Q: The target is a cytosolic protein from Bacilli, possibly one domain of it: MKTFYDVQQLLKRFGMIVYTGNRLGDLELMEEELQEIYEMKMLEQDNYLVAKMILRNEISRERDKHESNN

The starting antibody Fv, numbered sequentially along its heavy (H:) and light (L:) chains, is: VH: QVQLVQSGPEVKKPGTSMKISCKASGFTFSSAAIQWVRQARGQRLEWIGWIVISADLTNYAQKFQERVTITRDMSTSTAYMELSSLRSEDTAVYYCAAQTSSDPDYYYWGQGTLVTVSS VL: DIQMTQSPSSLSASVGDRVTITCRASQSVRRHLNWYQQKPGRAPKLLIYAASSLQSGVPSRFSGSGSGTDFTLTISSLQPEDFATYYCQQDATGTLTFGQGTKLEIK

In silico complex, binder last:
Amino acid sequence: MKTFYDVQQLLKRFGMIVYTGNRLGDLELMEEELQEIYEMKMLEQDNYLVAKMILRNEISRERDKHESNN
Amino acid sequence: QVQLVQSGPEVKKPGTSMKISCKASGFTFSSAAIQWVRQARGQRLEWIGWIVISADLTNYAQKFQERVTITRDMSTSTAYMELSSLRSEDTAVYYCAAQTSSDPDYYYWGQGTLVTVSS
Amino acid sequence: DIQMTQSPSSLSASVGDRVTITCRASQSVRRHLNWYQQKPGRAPKLLIYAASSLQSGVPSRFSGSGSGTDFTLTISSLQPEDFATYYCQQDATGTLTFGQGTKLEIK
Repeated sequence: MKTFYDVQQLLKRFGMIVYTGNRLGDLELMEEELQEIYEMKMLEQDNYLVAKMILRNEISRERDKHESNN
Repeated sequence: QVQLVQSGPEVKKPGTSMKISCKASGFTFSSAAIQWVRQARGQRLEWIGWIVISADLTNYAQKFQERVTITRDMSTSTAYMELSSLRSEDTAVYYCAAQTSSDPDYYYWGQGTLVTVSS
Repeated sequence: DIQMTQSPSSLSASVGDRVTITCRASQSVRRHLNWYQQKPGRAPKLLIYAASSLQSGVPSRFSGSGSGTDFTLTISSLQPEDFATYYCQQDATGTLTFGQGTKLEIK
């Protein structure tokens, strides 16, 4: 688990594909789905924290894009 | 037990660099994330950045982006934070804090390192 | 960056009092809001995560509420060990931002 693509593939395995047309909103939903899978104990502990931090890094980048454009 | 032990206090002159170590024990270092935070006297806690150890992925606060480097040494289970071009305003207590794979919502804090920047 | 503003900056209270501290974010942080307690010379201690979830080992007299931009920390019956400074902190965006703190003093 090292990249955003890895997180996307993880969520695909659980049938969790997020498309709302709003990238920041999609990232936030991915974070919620990841947490749900973790809470159901369907995810190894070592992968959860890393995937969570990768998602947070993507959220930070997406918010920076909006701030730069404003 | 989970423990973070930081390097000792430092006194630095303006324009120099400082580097703080944060040695971890009692958890799987490779699957952790390490946060760096500082607090000047009487001021709020200020986030500096984090590192995800396994991925070597860093994120820095915009204020520190040009001056901070966060690294890790997996063979010694130690994270490092280096701040360059020091100013008197950088005088603070610096903390490392760990998120572990077994307690991903909890932050385990180091004891703090006082860095004093003065002429 | 998201700015976090706490109110009040300080307050005095007696043992047994109900205490309420508020935190406002400049943008929505959804429920990604943590509360910390800090005593002089010590590192911060996490009390509440995800706006309202009580951290393990934290007394049940602490509770958190709120979502979006407005959040509250409540201590239902103040104890002698609760005199400290309290901080809110957001972690919604992969960056962390702390409030300025609320100093709770004994009356």

A: Every structure and outcome here is computed, not measured.

Q: Would L:D91Y be worth keeping for binding?

A: No, predicted binding declines sharply. L:D91, in CDR-L3, makes a salt bridge and a backbone hydrogen bond with target R56. Tyrosine loses both and only grazes target K52, while L:R30 stops packing against target E28.

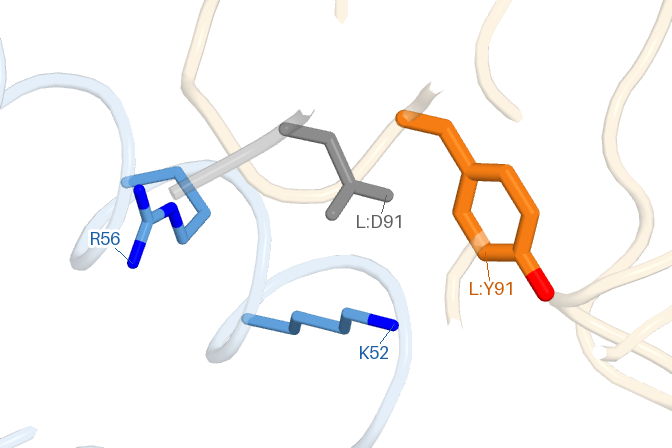
L:D91Y with target K52 and R56, showing the old side chain in gray, the new in orange and target residues in blue. Throughout, dashed lines are the polar contacts of just the one model drawn; a bond that most other predictions lack is treated as absent in the text.

Q: After L:D91W, does binding go down?

A: Yes, steeply in the prediction, and the complex cannot be modelled reliably. Like tyrosine, tryptophan is bulky and uncharged, probably a poor substitute for a small acid facing arginine.

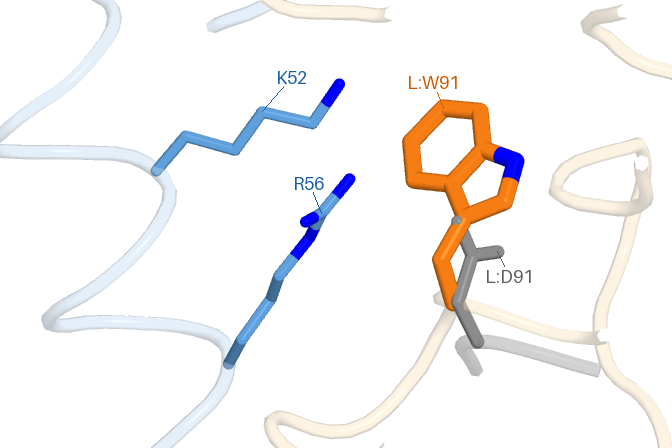
L:D91W with target K52 and R56.

Q: Gain, loss or no change from H:S102E + L:D91W?

A: A large predicted loss, with no dependable binding geometry. H:S102, in CDR-H3, only brushes target Q45. Tryptophan alone already does comparable damage, so this says little about the glutamate.

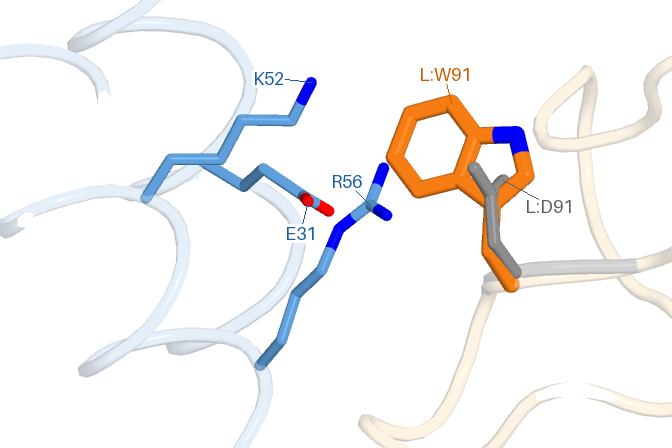
L:D91W with target E31, K52 and R56, the variant overlaid on the earlier design's pose.

Q: Does H:S101V enhance affinity over the working design?

A: No, predicted affinity is comparable. This CDR-H3 position keeps packing against target Q45 and trades a hydrogen bond to D46 for a backbone one to Y38. H:P104 gains a backbone bond to target K52. The serine hydroxyl appears dispensable.

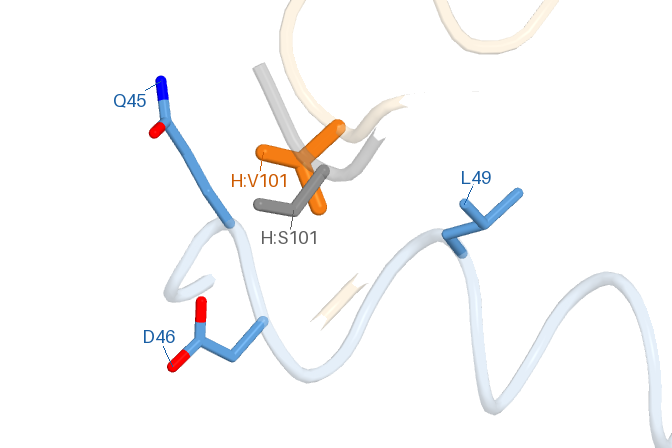
H:S101V with target Q45, D46 and L49.

Q: How is binding affected by H:N59Y + L:D91Y?

A: Very negatively in the prediction, which leaves the antibody's placement uncertain. H:N59, in CDR-H2, starts out just touching target N57 and S60. Removing L:D91 could explain the whole drop, so H:N59Y cannot be judged separately.

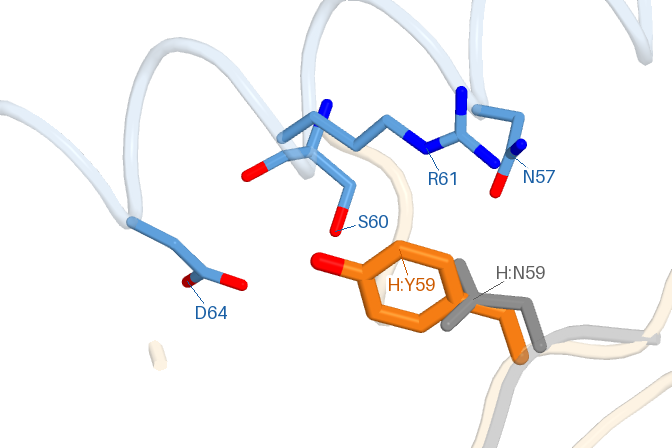
H:N59Y with target N57, S60, R61 and D64, the variant overlaid on the earlier design's pose.

Q: Does H:S54P impair binding?

A: No, predicted binding is left intact. The CDR-H2 serine skims target K2 and V50, while proline's nonpolar ring rests against V50 without a clear benefit.

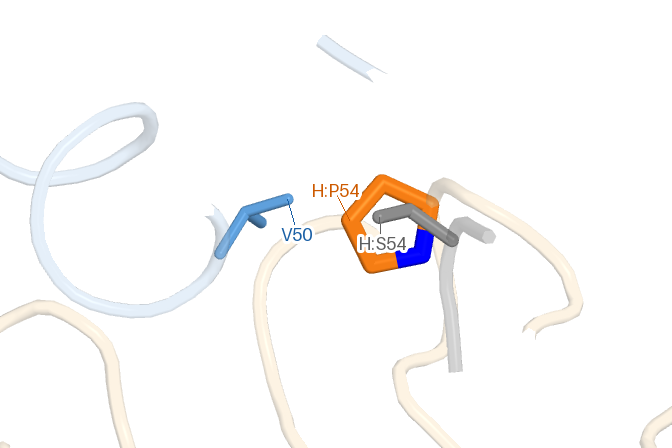
H:S54P with target V50.

Q: Would H:D105N be worth adopting?

A: Not especially; computed binding barely changes. The neutral amide gives up a CDR-H3 salt bridge to target K52, suggesting that this charge pair contributes little.

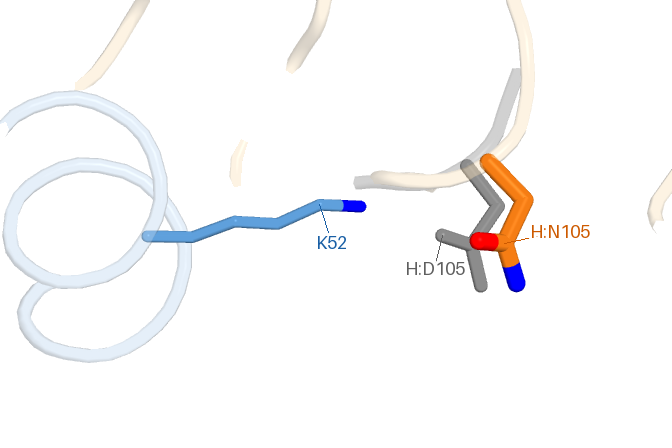
H:D105N with target K52.

Q: Does binding drop after H:Q99E + L:H32S?

A: Yes, it is predicted to drop. In CDR-H3, glutamate keeps the packing against target L49 and adds a salt bridge to K52. In CDR-L1, histidine lightly touches target E31 and R56, serine only R56. These contacts do not explain the decline or single out either mutation.

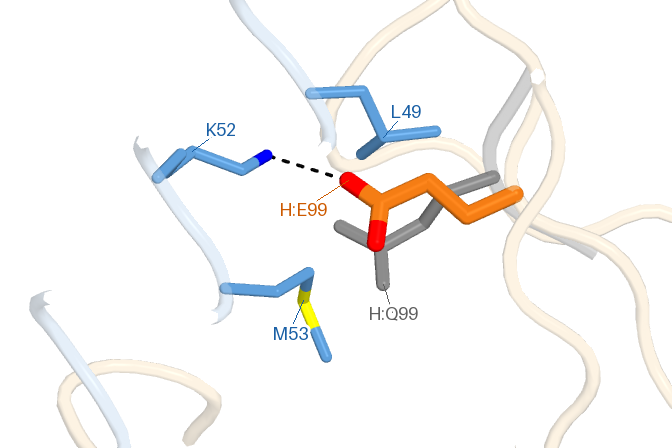
H:Q99E with target L49, K52 and M53.

Q: Gain, loss or no change from H:A55E + L:D91Q?

A: A large predicted loss, without a trustworthy pose. H:A55, in CDR-H2, originally packs against target K2. Glutamine removes the charge facing target R56, which fits the earlier L:D91 results, though H:A55E may also contribute.

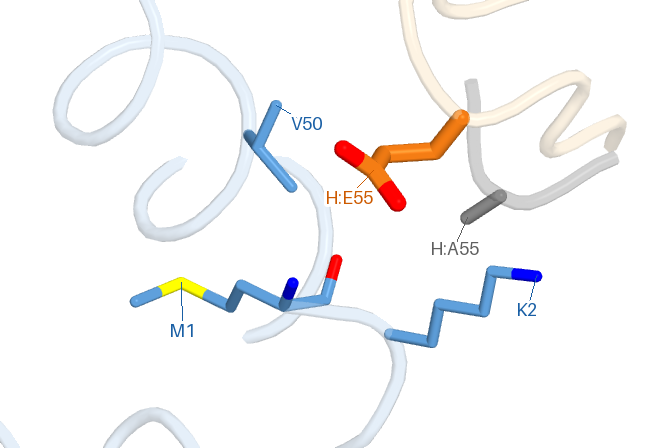
H:A55E with target M1, K2 and V50.

Q: Does H:P104S + L:R30Q enhance affinity?

A: No, predicted affinity is diminished. The CDR-H3 proline nestles against target Y38, Y48 and L49, whereas serine only grazes L49 and K52. The CDR-L1 arginine packs against target E28 and forms salt bridges with E31 and E32, all lost with glutamine. H:S31 also stops packing against target D46. Either mutation could be responsible.

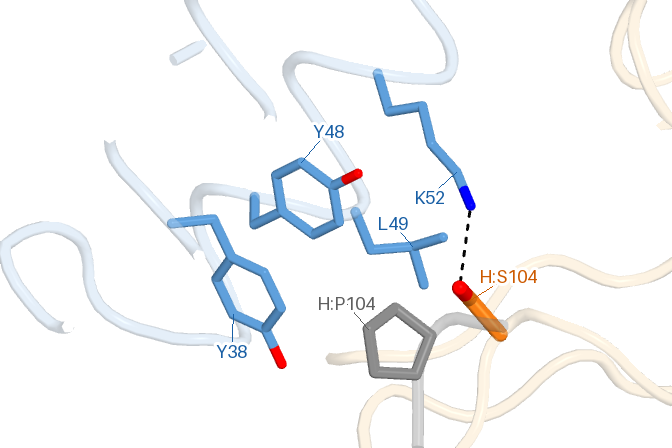
H:P104S with target Y38, Y48, L49 and K52.

Q: How is binding affected by H:D103N + L:G94A?

A: Positively, in the prediction, and this becomes the working design. In CDR-L3, glycine hardly reaches the target, but alanine packs against R56 and N57 and makes backbone hydrogen bonds with R56 and S60. Its methyl may fill a gap and steady the loop. H:103, in CDR-H3, has no lasting contact either way, but its contribution cannot be excluded.

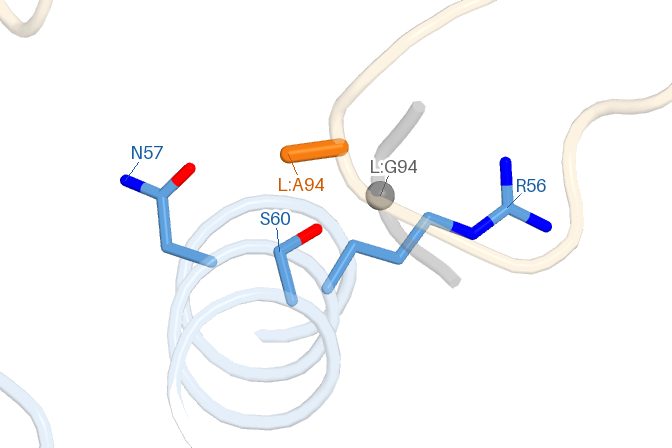
L:G94A with target R56, N57 and S60.

Q: Does H:V52Y + H:L57T impair binding?

A: Yes, severely in the model. In CDR-H2, valine packs against target V50 and M53, tyrosine only against V50. Threonine loses leucine's faint contacts with target I54 and N57. H:A55 also leaves target K2, and H:N59 loses a hydrogen bond to N57. The larger ring may displace the loop, though neither mutation is isolated.

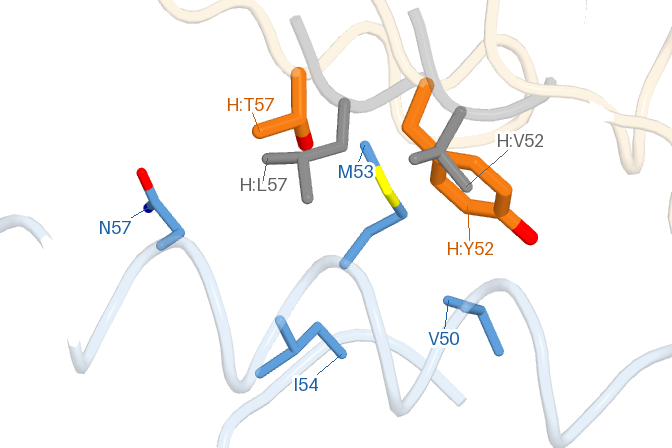
H:V52Y + H:L57T with target V50, M53, I54 and N57.

Q: Would H:Y106G be worth keeping?

A: Yes, predicted binding improves, and it joins the working design. Neither residue at this CDR-H3 position holds a target contact, so removing the ring presumably lets nearby loops settle differently. H:P104 gains a backbone hydrogen bond to target K52, L:H32 bonds to R56 and L:T93 packs against S60, while L:D91 loses packing against R56.

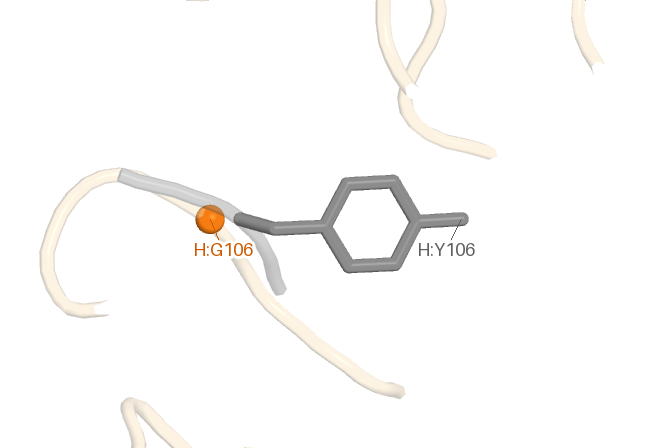
H:Y106G, with no target residue close enough to draw.

Q: After L:S28Y, does binding go down?

A: No, it stays level in the prediction. This CDR-L1 position bonds to target R63 through its backbone, which either residue can supply. L:R30 adds a hydrogen bond to the backbone of target E28, without evident benefit.

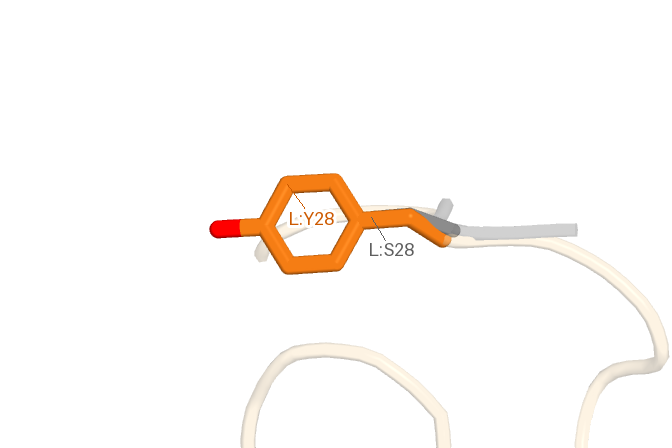
L:S28Y, with no target residue close enough to draw.

Q: Gain, loss or no change from H:S101T?

A: No predicted change. In the working design, serine packs against target Q45 and makes a backbone hydrogen bond to Y38, and threonine keeps both. Framework residue L:D1 loses a backbone bond to target E67 at no apparent cost.

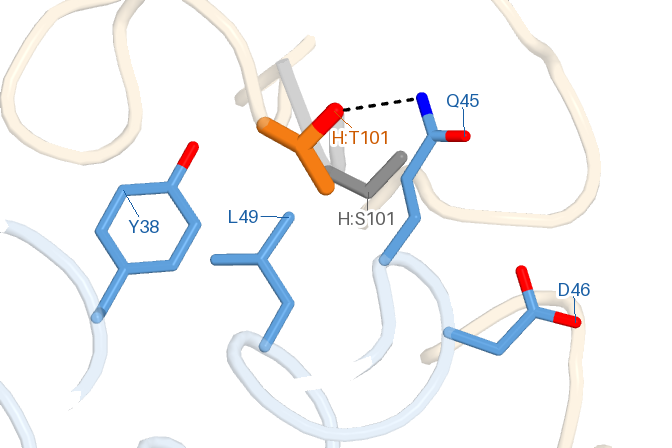
H:S101T with target Y38, Q45, D46 and L49.

Q: Does H:S31G + H:A33L enhance affinity?

A: Yes, predicted affinity is enhanced, and both CDR-H1 mutations carry forward. Leucine packs against target L49 and M53, which alanine scarcely reaches. Glycine replaces serine's hydrogen bond and packing at target D46 with a backbone bond. H:S30 also bonds to D46, and H:A55 packs against V50. Contacts from H:Q99 to L49, the H:P104 backbone to K52 and L:D1 to E67 disappear. Better hydrophobic filling is a plausible cause, though the pair shares the credit.

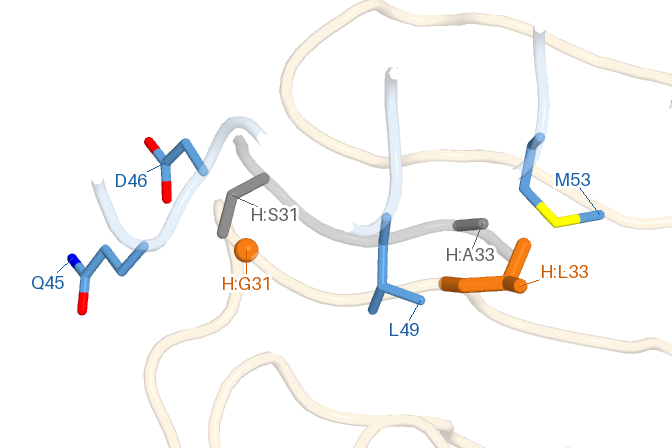
H:S31G + H:A33L with target Q45, D46, L49 and M53.

Q: How is binding affected by H:G31Q + H:N59L?

A: Negatively, by prediction. Glutamine packs against target Q45, but the bonds from H:31 and H:S30 to D46 vanish. Leucine's side chain cannot replace asparagine's hydrogen bond to target N57. H:P104 leaves target L49 and H:D105 loses its salt bridge. New backbone-mediated bonds from H:S101 to Q45 and L:A94 to R56 apparently do not compensate.

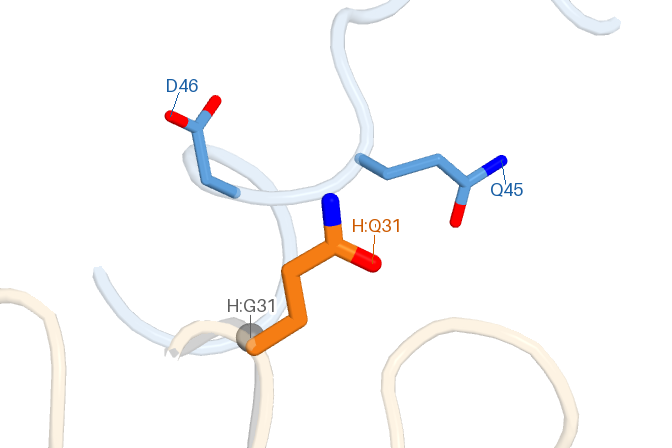
H:G31Q with target Q45 and D46.

Q: Does H:L33D impair binding?

A: Yes, predicted binding is badly impaired, and no reliable pose emerges. Aspartate puts a charge where leucine meets target L49 and M53, probably a costly mismatch with that nonpolar surface.

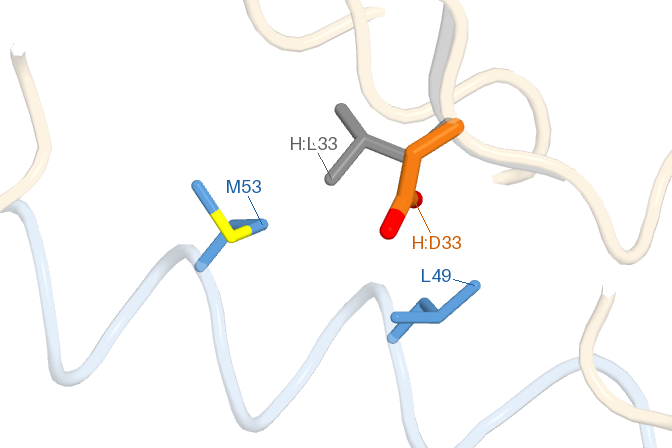
H:L33D with target L49 and M53, the variant overlaid on the earlier design's pose.

Q: Which design is best overall?

A: The one carrying H:S31G + H:A33L + H:D103N + H:Y106G + L:G94A, predicted to bind far better than the start, with a confidently modelled interface: VH: QVQLVQSGPEVKKPGTSMKISCKASGFTFSGALIQWVRQARGQRLEWIGWIVISADLTNYAQKFQERVTITRDMSTSTAYMELSSLRSEDTAVYYCAAQTSSNPDGYYWGQGTLVTVSS VL: DIQMTQSPSSLSASVGDRVTITCRASQSVRRHLNWYQQKPGRAPKLLIYAASSLQSGVPSRFSGSGSGTDFTLTISSLQPEDFATYYCQQDATATLTFGQGTKLEIK

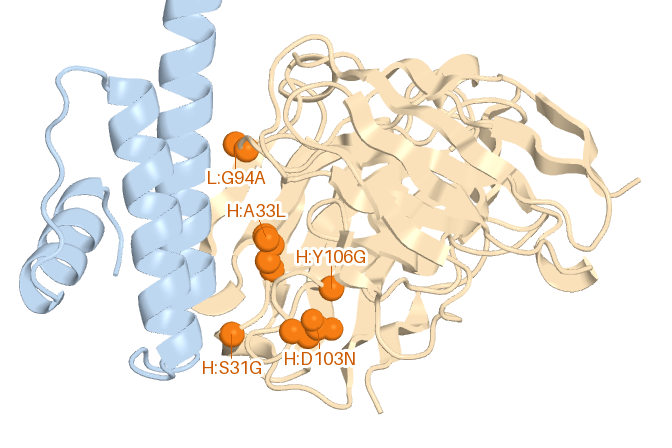
The final complex, with the target pale blue, the binder pale orange and side chains that differ from the start as orange spheres.

Q: What does this target want from a binder?

A: The predictions favor nonpolar cover over its helical patch: H:L33 on L49 and M53, H:V52 on V50 and M53, H:W50 on M53 and N57, and H:P104 on Y38, Y48 and L49.

They favor aspartate at L:91 facing target R56, although the final model retains only its backbone bond, and arginine at L:30 facing E31 and E32. Small residues appear to suit L:94 beside target R56 and S60, H:31 beside loop residue D46, and H:106 away from the target. H:N59 supplies an amide for target N57. Evidence for several of these preferences comes only from paired mutations.

The predictions argue against aromatics at L:91, an acid at H:33 and, less certainly, bulk at H:52. H:54, H:101, H:105 and L:28 tolerate the substitutions tried, and a salt bridge to target K52 shows no clear benefit.